The target is a PucR family transcriptional regulator from Glutamicibacter, possibly a single domain of it. The site is largely helical, with neighbouring loops, and mixes hydrophobic patches with charged and polar side chains.

Target sequence: MLASGDPRGARREAIASLRRCLAGLSVECCAGPSAEGIWRAHWSLAEALVLESFPEFTPDQGRVRDASDYALERLAAKFGHQEDLEHFIAEQVGNLLQHEDQRGSVLLATLLAWLDAGCNTTHAAHQLYLERQTLHKRLARIFALLGGDPREGGRLLQVHLACRLAVGRP

Starting binder, a 112-residue nanobody: EVQLVESGGGLVQAGGSLRLSCVASGIFRLSNLVAWYRQPPGNERDWVATIVLNLKFYADSVKGRFTVSRDNAKNTLYLQMNSLEPEDTATYYCWDEKAQIWGQGTLVTVSS

Predicted structure:
């Protein structure tokens, strides 16, 4: 998309318009990042094509994938073959995935919700419909399976990325 | 509405094999993380296997006997069950992490 004036406002309006136009149709659209000037448009298109390669349907989102929501995933896709991404996921959260205690995905889903909430336990508990103490107990078990609290030792970003790659971003 | 539909269950003798399938309805594509669970008669649901992209994880009770796989072109999750034991008798369910939904289940009965 090419715009002048307020680029963020113009982008938001353009994305909203596309979602309205595509409502009720069986199509999906990928919107590349905003590019400064038309000579960078090829980069924006290339980024949109990366989003198209993601094999996910997200039922609660509009039919437009916005590149600004996938910055980490886009970066990972550029630098990893699928086997390398699999090794990375296994290294970061493989022990968690192997040692699920009720529903295999409950611990990973909990961790991802907490990470997406910026490690705000109260906010994540509300999103998960859990009492805060219940979430604290789950996080303690999750951290044990991860080998420690990911906020310590500089592991937060890599664990967060691994979770997003494992689940797929909405 | 999004639905997951399991198939392939049935009655089999101990030592036998079955392959279960799970397909998603409509335009829904199975997520990167999909899993198999089972619920033995009168018991809680137990985790069986998870596949993340092509990474495969198994409960200790099924390692070496069961294989999870996926075919993205067919939008289908599979569970190959070999060397079946009477303890494997259960209703088997597939789970999609992204959609947070269960399938309706397929019954597997293993007789001695």
């Amino acid at each position: 998309m090419l715009a002048s004036g307020d680029p963020r406002g113009a982008r938001r309006e353009a994305i909203a318009s596309l979602r309205r136009c595509l409502a009720g149709l069986s199509v999906e659209c990928c919107a590349g990042p905003s590019a400064e000037g038309i000579w960078r448009a090829h980069w924006s298109l290339a980024e949109a094509l990366v989003l198209e390669s993601f094999p996910e349907f997200t039922p609660d989102q509009g039919r437009v994938r916005d590149a600004s929501d996938y910055a980490l995933e886009r970066l990972a896709a550029k630098f990893g073959h699928q086997e390398d991404l699999e090794h990375f996921i296994a290294e970061q959260v493989g022990n968690l995935l192997q040692h699920e205690d009720q529903r295999g995905s409950v611990l990973l889903a909990t961790l991802l919700a907490w990470l997406d909430a910026g490690c705000n336990t109260t906010h994540a508990a509300h999103q998960l419909y859990l009492e805060r103490q219940t979430l604290h107990k789950r996080l303690a078990r999750i951290f044990a399976l991860l080998g420690g609290d990911p906020r310590e030792g500089g592991r937060l970003l890599q664990v967060h990325l691994a979770c997003r790659l494992a689940v797929g971003r909405p | 509405e999004v639905q997951l539909v399991e198939s392939g269950g049935g009655l089999v003798q101990a030592g036998g094999s079955l392959r279960l399938s799970c397909v998603a309805s409509g335009i829904f594509r199975l997520s990167n993380l999909v899993a198999w669970y089972r619920q033995p008669p009168g018991n809680e649901r137990d985790w069986v296997a998870t596949i993340v992209l092509n990474l495969k994880f198994y409960a200790d009770s099924v390692k070496g006997r069961f294989t999870v796989s996926r075919d993205n072109a067919k939008n289908t999750l599979y569970l190959q069950m070999n060397s079946l034991e009477p303890e494997d008798t259960a209703t088997y369910y597939c789970w999609d992490e992204k959609a947070q939904i269960w399938g309706q289940g397929t019954l597997v009965t293993v007789s001695s």

Numbering is sequential along each chain and follows no antibody scheme. All structures and binding effects described here are computed, and none has been measured.

At the start, the binder's CDR2 lies along target residues Q82 to Q98, its CDR3 reaches target S105 and V167 to P170, and its CDR1 meets target F57, P59 and L165. Each mutant carries replacements in the binder and is compared with the running best, initially this starting design.

## Mutant 1

L53R+N54G alters CDR2, where L53 rests against target Q82 and E86 and the backbone of N54 hydrogen-bonds to E86. Introduced into the binder, the pair gives a predicted affinity that is improved, and it is carried forward.

R53 still lies against E86 and adds a hydrogen bond to the backbone of target L165, which binder N32 gives up. G54 keeps the backbone bond, and binder E97 gains a salt bridge with target R169. Arginine's reach and positive charge plausibly suit this acidic spot, although the two replacements cannot be separated.

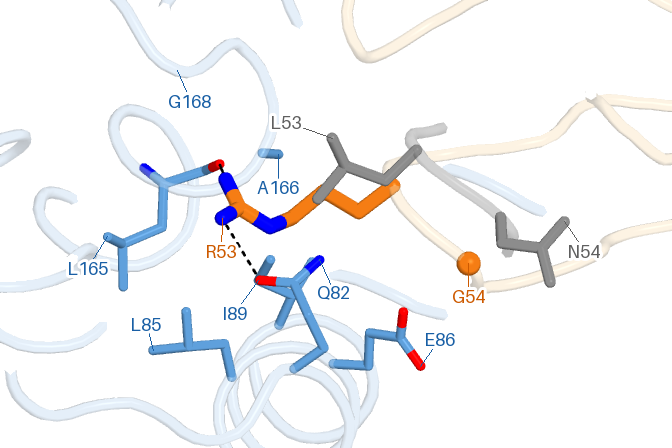
L53R+N54G near target Q82, E86 and L165, with old side chains gray, new ones orange and target residues blue. Throughout, dashed lines are the polar contacts of just the one model drawn; the text goes by what most predictions agree on, which may be fewer bonds.

## Mutant 2

S31A+L55F+A99D touches every CDR. S31 grazes target P55, L55 sits against target E86, I89 and A90, and A99 has no lasting contact. Think of the set as a large downgrade to predicted binding.

No reliable binding arrangement emerges. Since L55 has the most contact to lose, crowding by phenylalanine is a reasonable suspicion, but this mutant does not isolate it.

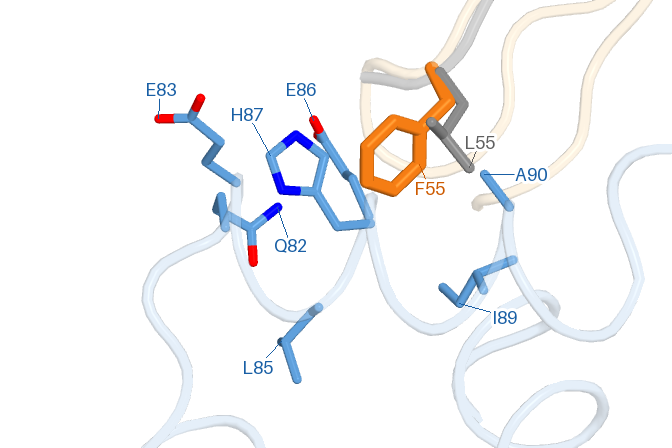
L55F laid onto the earlier design's pose, near target E86, I89 and A90.

## Mutant 3

E97Y replaces the CDR3 glutamate that forms the salt bridge with target R169. By prediction, E97Y leaves the binder binding the target more tightly, and it joins the running best.

Y97 lies against target S105, L108, A109 and V167, and binder L33 now also reaches V167. Covering this mostly nonpolar patch with an aromatic ring is probably worth more than the ion pair, which must compete with water.

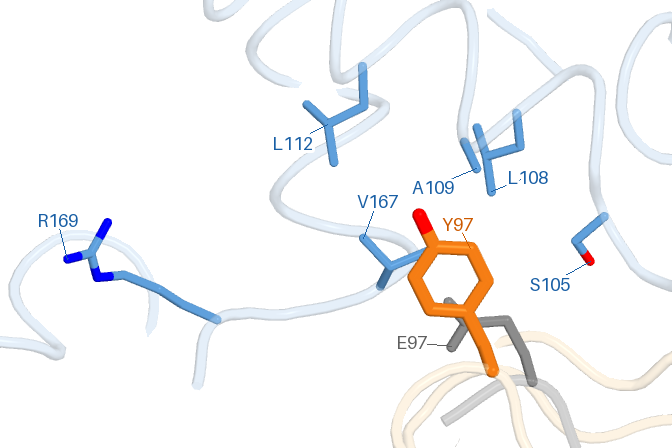
E97Y among target S105, L108, A109, V167 and R169.

## Mutant 4

N32G+G54H+F57Y spans CDR1 and CDR2. N32 only brushes target P55, E56 and L165 to G168, G54 bonds to target E86 through its backbone, and binder F57 rests on target G94, L97 and Q98. Following these replacements, the modelled complex is more stable, and all three are kept.

The binder shifts position. G32 makes a backbone-to-backbone hydrogen bond with target V167. H54 retains the backbone bond, adds a side-chain bond to E86 and lies against E86 and target P170, while Y57 stays on L97 and Q98. Binder L33 gains target L108, and binder R29 moves from target P55 to R169 despite their like charges. Glycine may allow a closer approach while histidine adds polar contact, but neither can be credited alone.

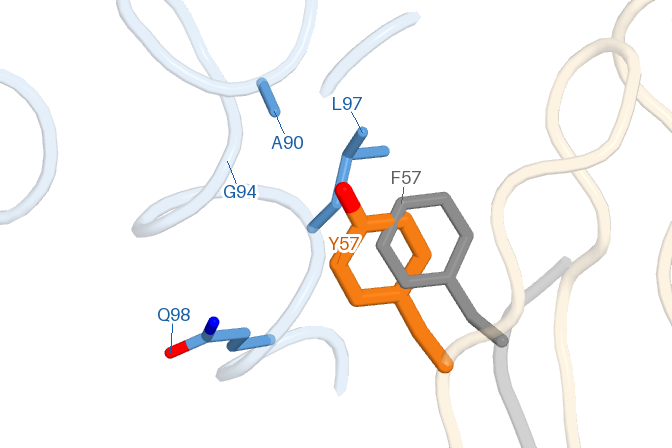
F57Y beside target G94, L97 and Q98.

## Mutant 5

L55F, now alone, replaces the CDR2 leucine seated against target E86 and I89. The predicted affinity is severely compromised.

The binder has no dependable placement. A rigid ring probably fits poorly against the helix where leucine sits, and this replacement would be enough to account for mutant 2.

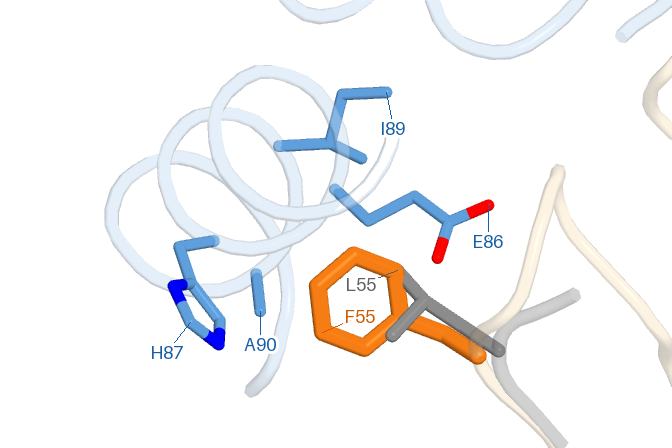
L55F laid onto the earlier design's pose, beside target E86, H87, I89 and A90.

## Mutant 6

R29P+L33R changes two CDR1 residues: R29 lies along target R169, and L33 contacts target L108 and V167. Think of the pair as a major downgrade to modelled binding.

No trustworthy complex results. Arginine would push a charge into a hydrophobic contact and proline could distort the loop, so either may outweigh any relief from separating like charges.

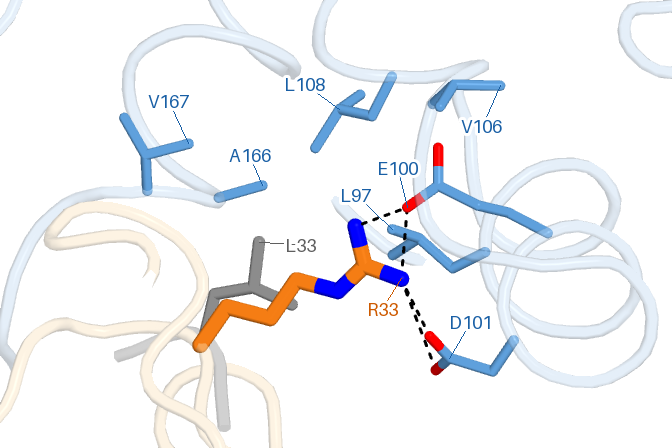
L33R near target V106, L108, A166 and V167.

## Mutant 7

S31F enlarges a CDR1 residue that makes only glancing contact with target V167 and R169. According to the prediction, S31F leaves the binder binding the target far less tightly.

F31 reaches target P55, but the binder moves, losing the bond from its G32 to V167 and the contact of its R29 with R169. The ring seems to find a new contact at the cost of displacing the loop.

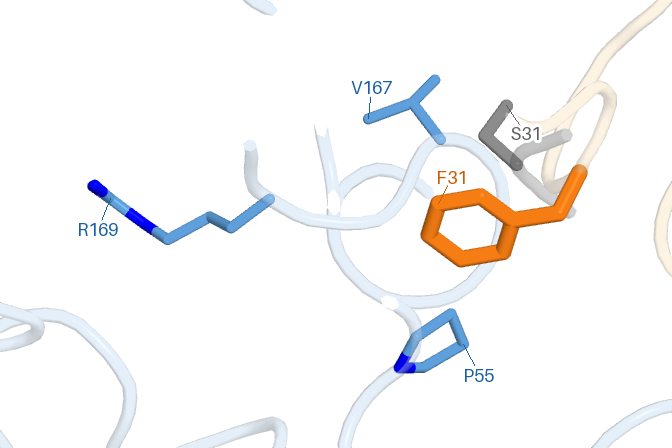
S31F near target P55, V167 and R169.

## Mutant 8

In G32D+L33R+R53K, G32 is the backbone partner of target V167, and L33 touches target L108 and V167. R53 hydrogen-bonds to target Q82 and the L165 backbone while resting on E86 and P170. Following the replacements, the computed complex is much less stable.

Its geometry is unresolved. L33R, shared with mutant 6, is a suspect, but aspartate may also crowd the backbone contact, and lysine cannot reproduce arginine's spread of hydrogen bonds.

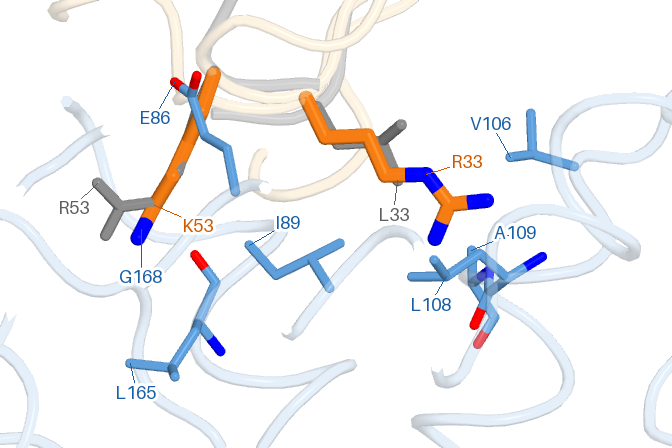
R53K and L33R laid onto the earlier design's pose, with target E86, L108 and L165.

## Mutant 9

L55H substitutes a polar ring for the leucine against target E86 and I89. Introduced into the binder, it gives a predicted affinity that is badly compromised.

No convincing placement is found. With phenylalanine behaving likewise, the likely common cause is ring shape in a space suited to a branched aliphatic side chain.

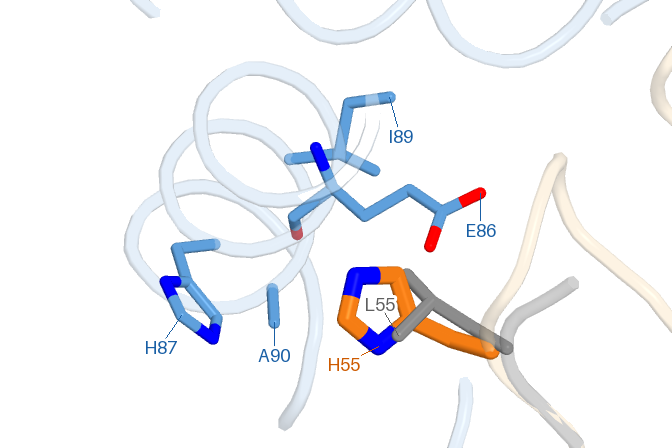
L55H laid onto the earlier design's pose, beside target E86, I89 and A90.

## Mutant 10

S31N+G32V+Y57F replaces S31, at the fringe of target V167 and R169, G32, bonded to the V167 backbone, and Y57, which lies on target L97 and Q98. Think of the combination as a steep downgrade to expected binding.

The binder shifts. N31 bonds to the V167 backbone and V32 leans on that residue, but the backbone bond from position 32 is gone, as is binder R29's contact with R169. Binder F57 keeps both partners and adds target G94, so disturbance of CDR1 is the likelier cause.

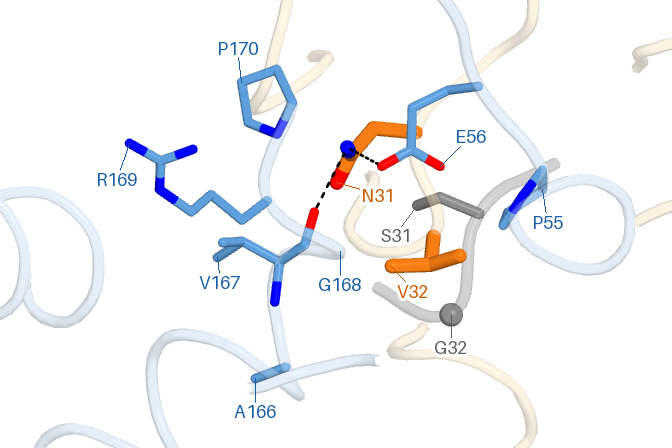
G32V and S31N near target P55, V167 and R169.

## Mutant 11

S31H+H54A changes S31, which skims target V167 and R169, and H54, which bonds to target E86 and touches P170. In the model, the pair leaves the binder binding the target much less tightly.

A54 keeps only the backbone bond to E86. H31 meets target P55, and the binder moves and loses its R29 and G32 contacts, as with S31F. A ring at 31 again appears disruptive, and trimming H54 may add to the cost.

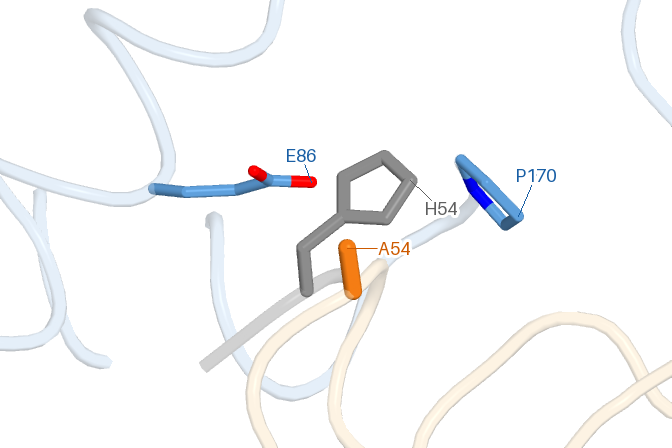
H54A beside target E86 and P170.

## Mutant 12

G32I+T50V+R53W replaces G32, bonded to target V167, T50 of CDR2, in faint contact with target E100, and R53, bonded to target Q82 and L165. Following these changes, the predicted complex is far less stable.

No clear binding mode remains. Isoleucine may obstruct the close backbone approach, and tryptophan lacks arginine's charge and flexibility, but their shares are unknown.

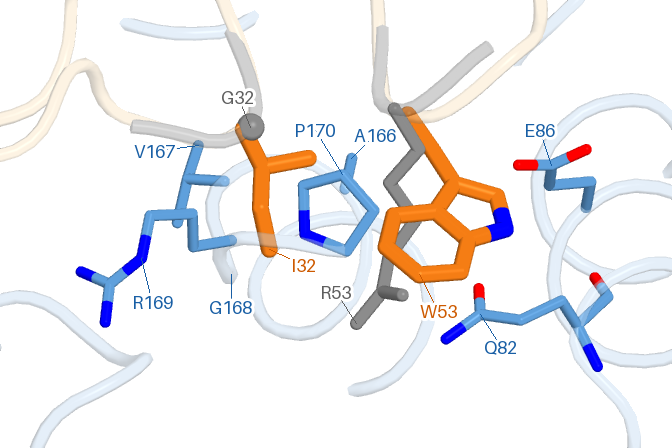
R53W and G32I laid onto the earlier design's pose, near target Q82, E86, V167 and P170.

## Mutant 13

R53L+H54N+Y57F restores the starting CDR2. R53 and H54 provide hydrogen bonds to target Q82, E86 and L165, and Y57 covers target L97 and Q98. The resulting predicted affinity is heavily compromised.

L53 still touches E86 and target P170, N54 keeps only its backbone bond, and binder F57 holds the same partners as tyrosine. Binder L33 also loses target L108, and framework Y37 loses target S105 and V106. The missing side-chain hydrogen bonds at 53 and 54 are the most evident explanation.

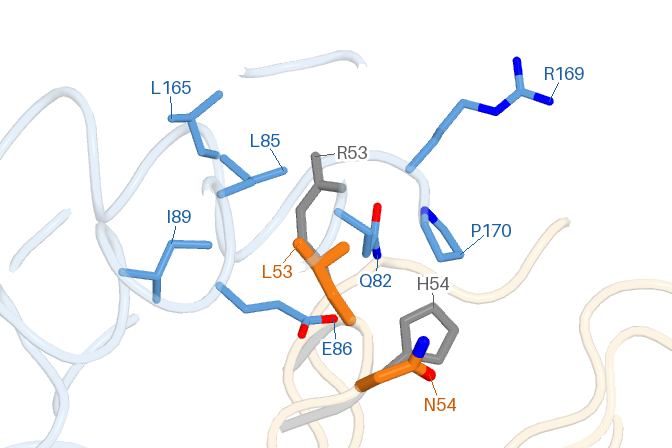
R53L+H54N near target Q82, E86, L165 and P170.

## Mutant 14

In L30V+V52S+Y57K, L30 of CDR1 scarcely meets target R169, V52 contacts target L97 and A166, and Y57 covers L97 and Q98. Think of these replacements as a large downgrade to computed binding.

The complex cannot be placed reliably. Serine and lysine both put polar groups where the binder covers L97, probably weakening a hydrophobic contact.

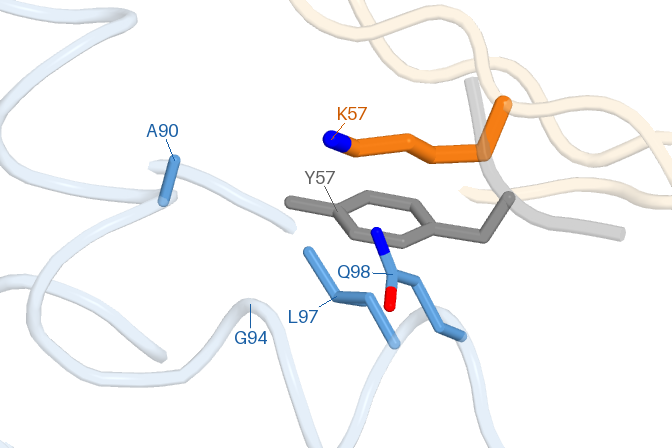
Y57K near target G94, L97 and Q98.

## Mutant 15

L33G+Y57R removes the leucine against target L108 and V167 and the ring over target L97 and Q98. The prediction is that the pair leaves the binder binding the target far less tightly.

No credible arrangement is obtained. Glycine would leave a gap and arginine would bring charge to a largely nonpolar surface, and either could be responsible.

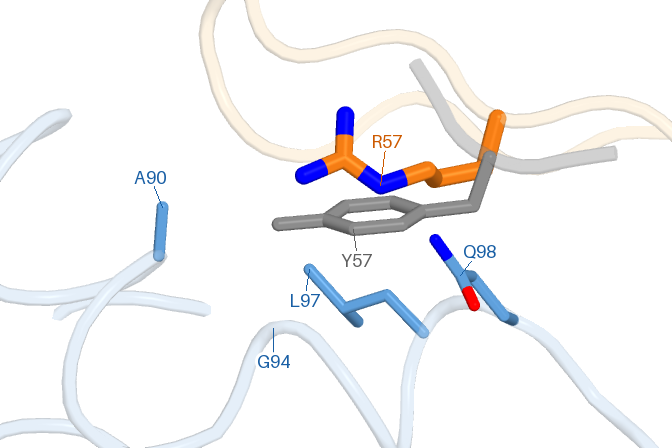
Y57R near target G94, L97 and Q98.

## Mutant 16

G32Q+Y97I replaces G32, bonded to the target V167 backbone, and Y97, which now spans target P55, A109, L112 and V167. Following the pair, the modelled complex is much less stable.

The binder shifts, with Q32 touching P55 and bonding to the target L165 backbone instead. I97 reaches only A109, and binder L33 loses target L108. A new salt bridge from binder K98 to target E56 apparently cannot offset the thinner hydrophobic cover and altered CDR1 position.

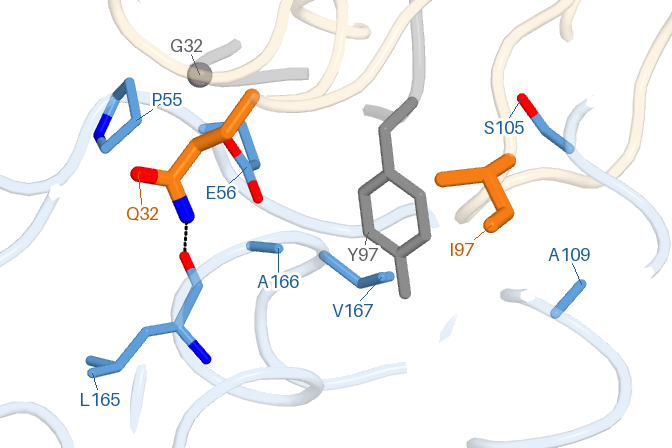
G32Q+Y97I near target P55, A109, L165 and V167.

## Overall best and design guidance

The overall best is mutant 4, which differs from the start by N32G+L53R+N54H+F57Y+E97Y. It is predicted to bind far better than the starting design, and its interface is modelled with confidence.

Final sequence: EVQLVESGGGLVQAGGSLRLSCVASGIFRLSGLVAWYRQPPGNERDWVATIVRHLKYYADSVKGRFTVSRDNAKNTLYLQMNSLEPEDTATYYCWDYKAQIWGQGTLVTVSS

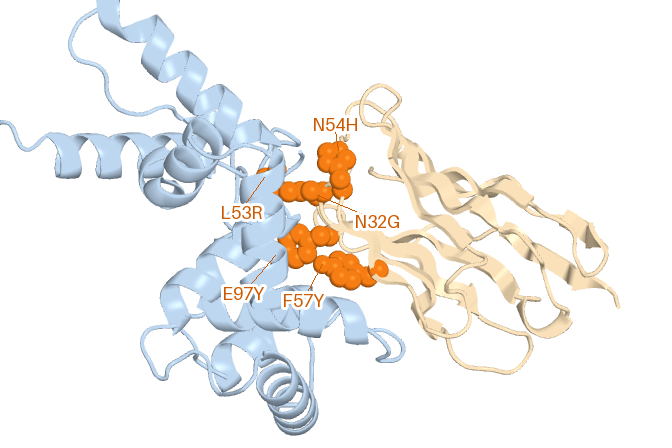
The whole final complex, with the target pale blue, the binder pale orange and side chains that differ from the start as orange spheres.

The predictions favor hydrophobic cover on two target patches. Around target L108, A109, L112 and V167, they favor tyrosine at binder 97, even at the price of a salt bridge, with leucine at 33. Along target I89, L97 and Q98, they favor leucine at binder 55, valine at 52 and an aromatic residue at 57, where the contacts show no clear advantage of tyrosine over phenylalanine.

Around target Q82, E86 and L165, they favor hydrogen-bonding side chains, namely arginine at binder 53 and histidine at 54. Beside target V167, they favor a compact CDR1, with serine at 31 and glycine at 32 for backbone pairing.

The clearest things to avoid are rings at binder 55 and 31, each disfavored by a single replacement. Side chains at 32, charge at 33 or 57, and loss of hydrophobic bulk at 33, 52 or 97 also look unfavorable, though that evidence comes only from combined replacements.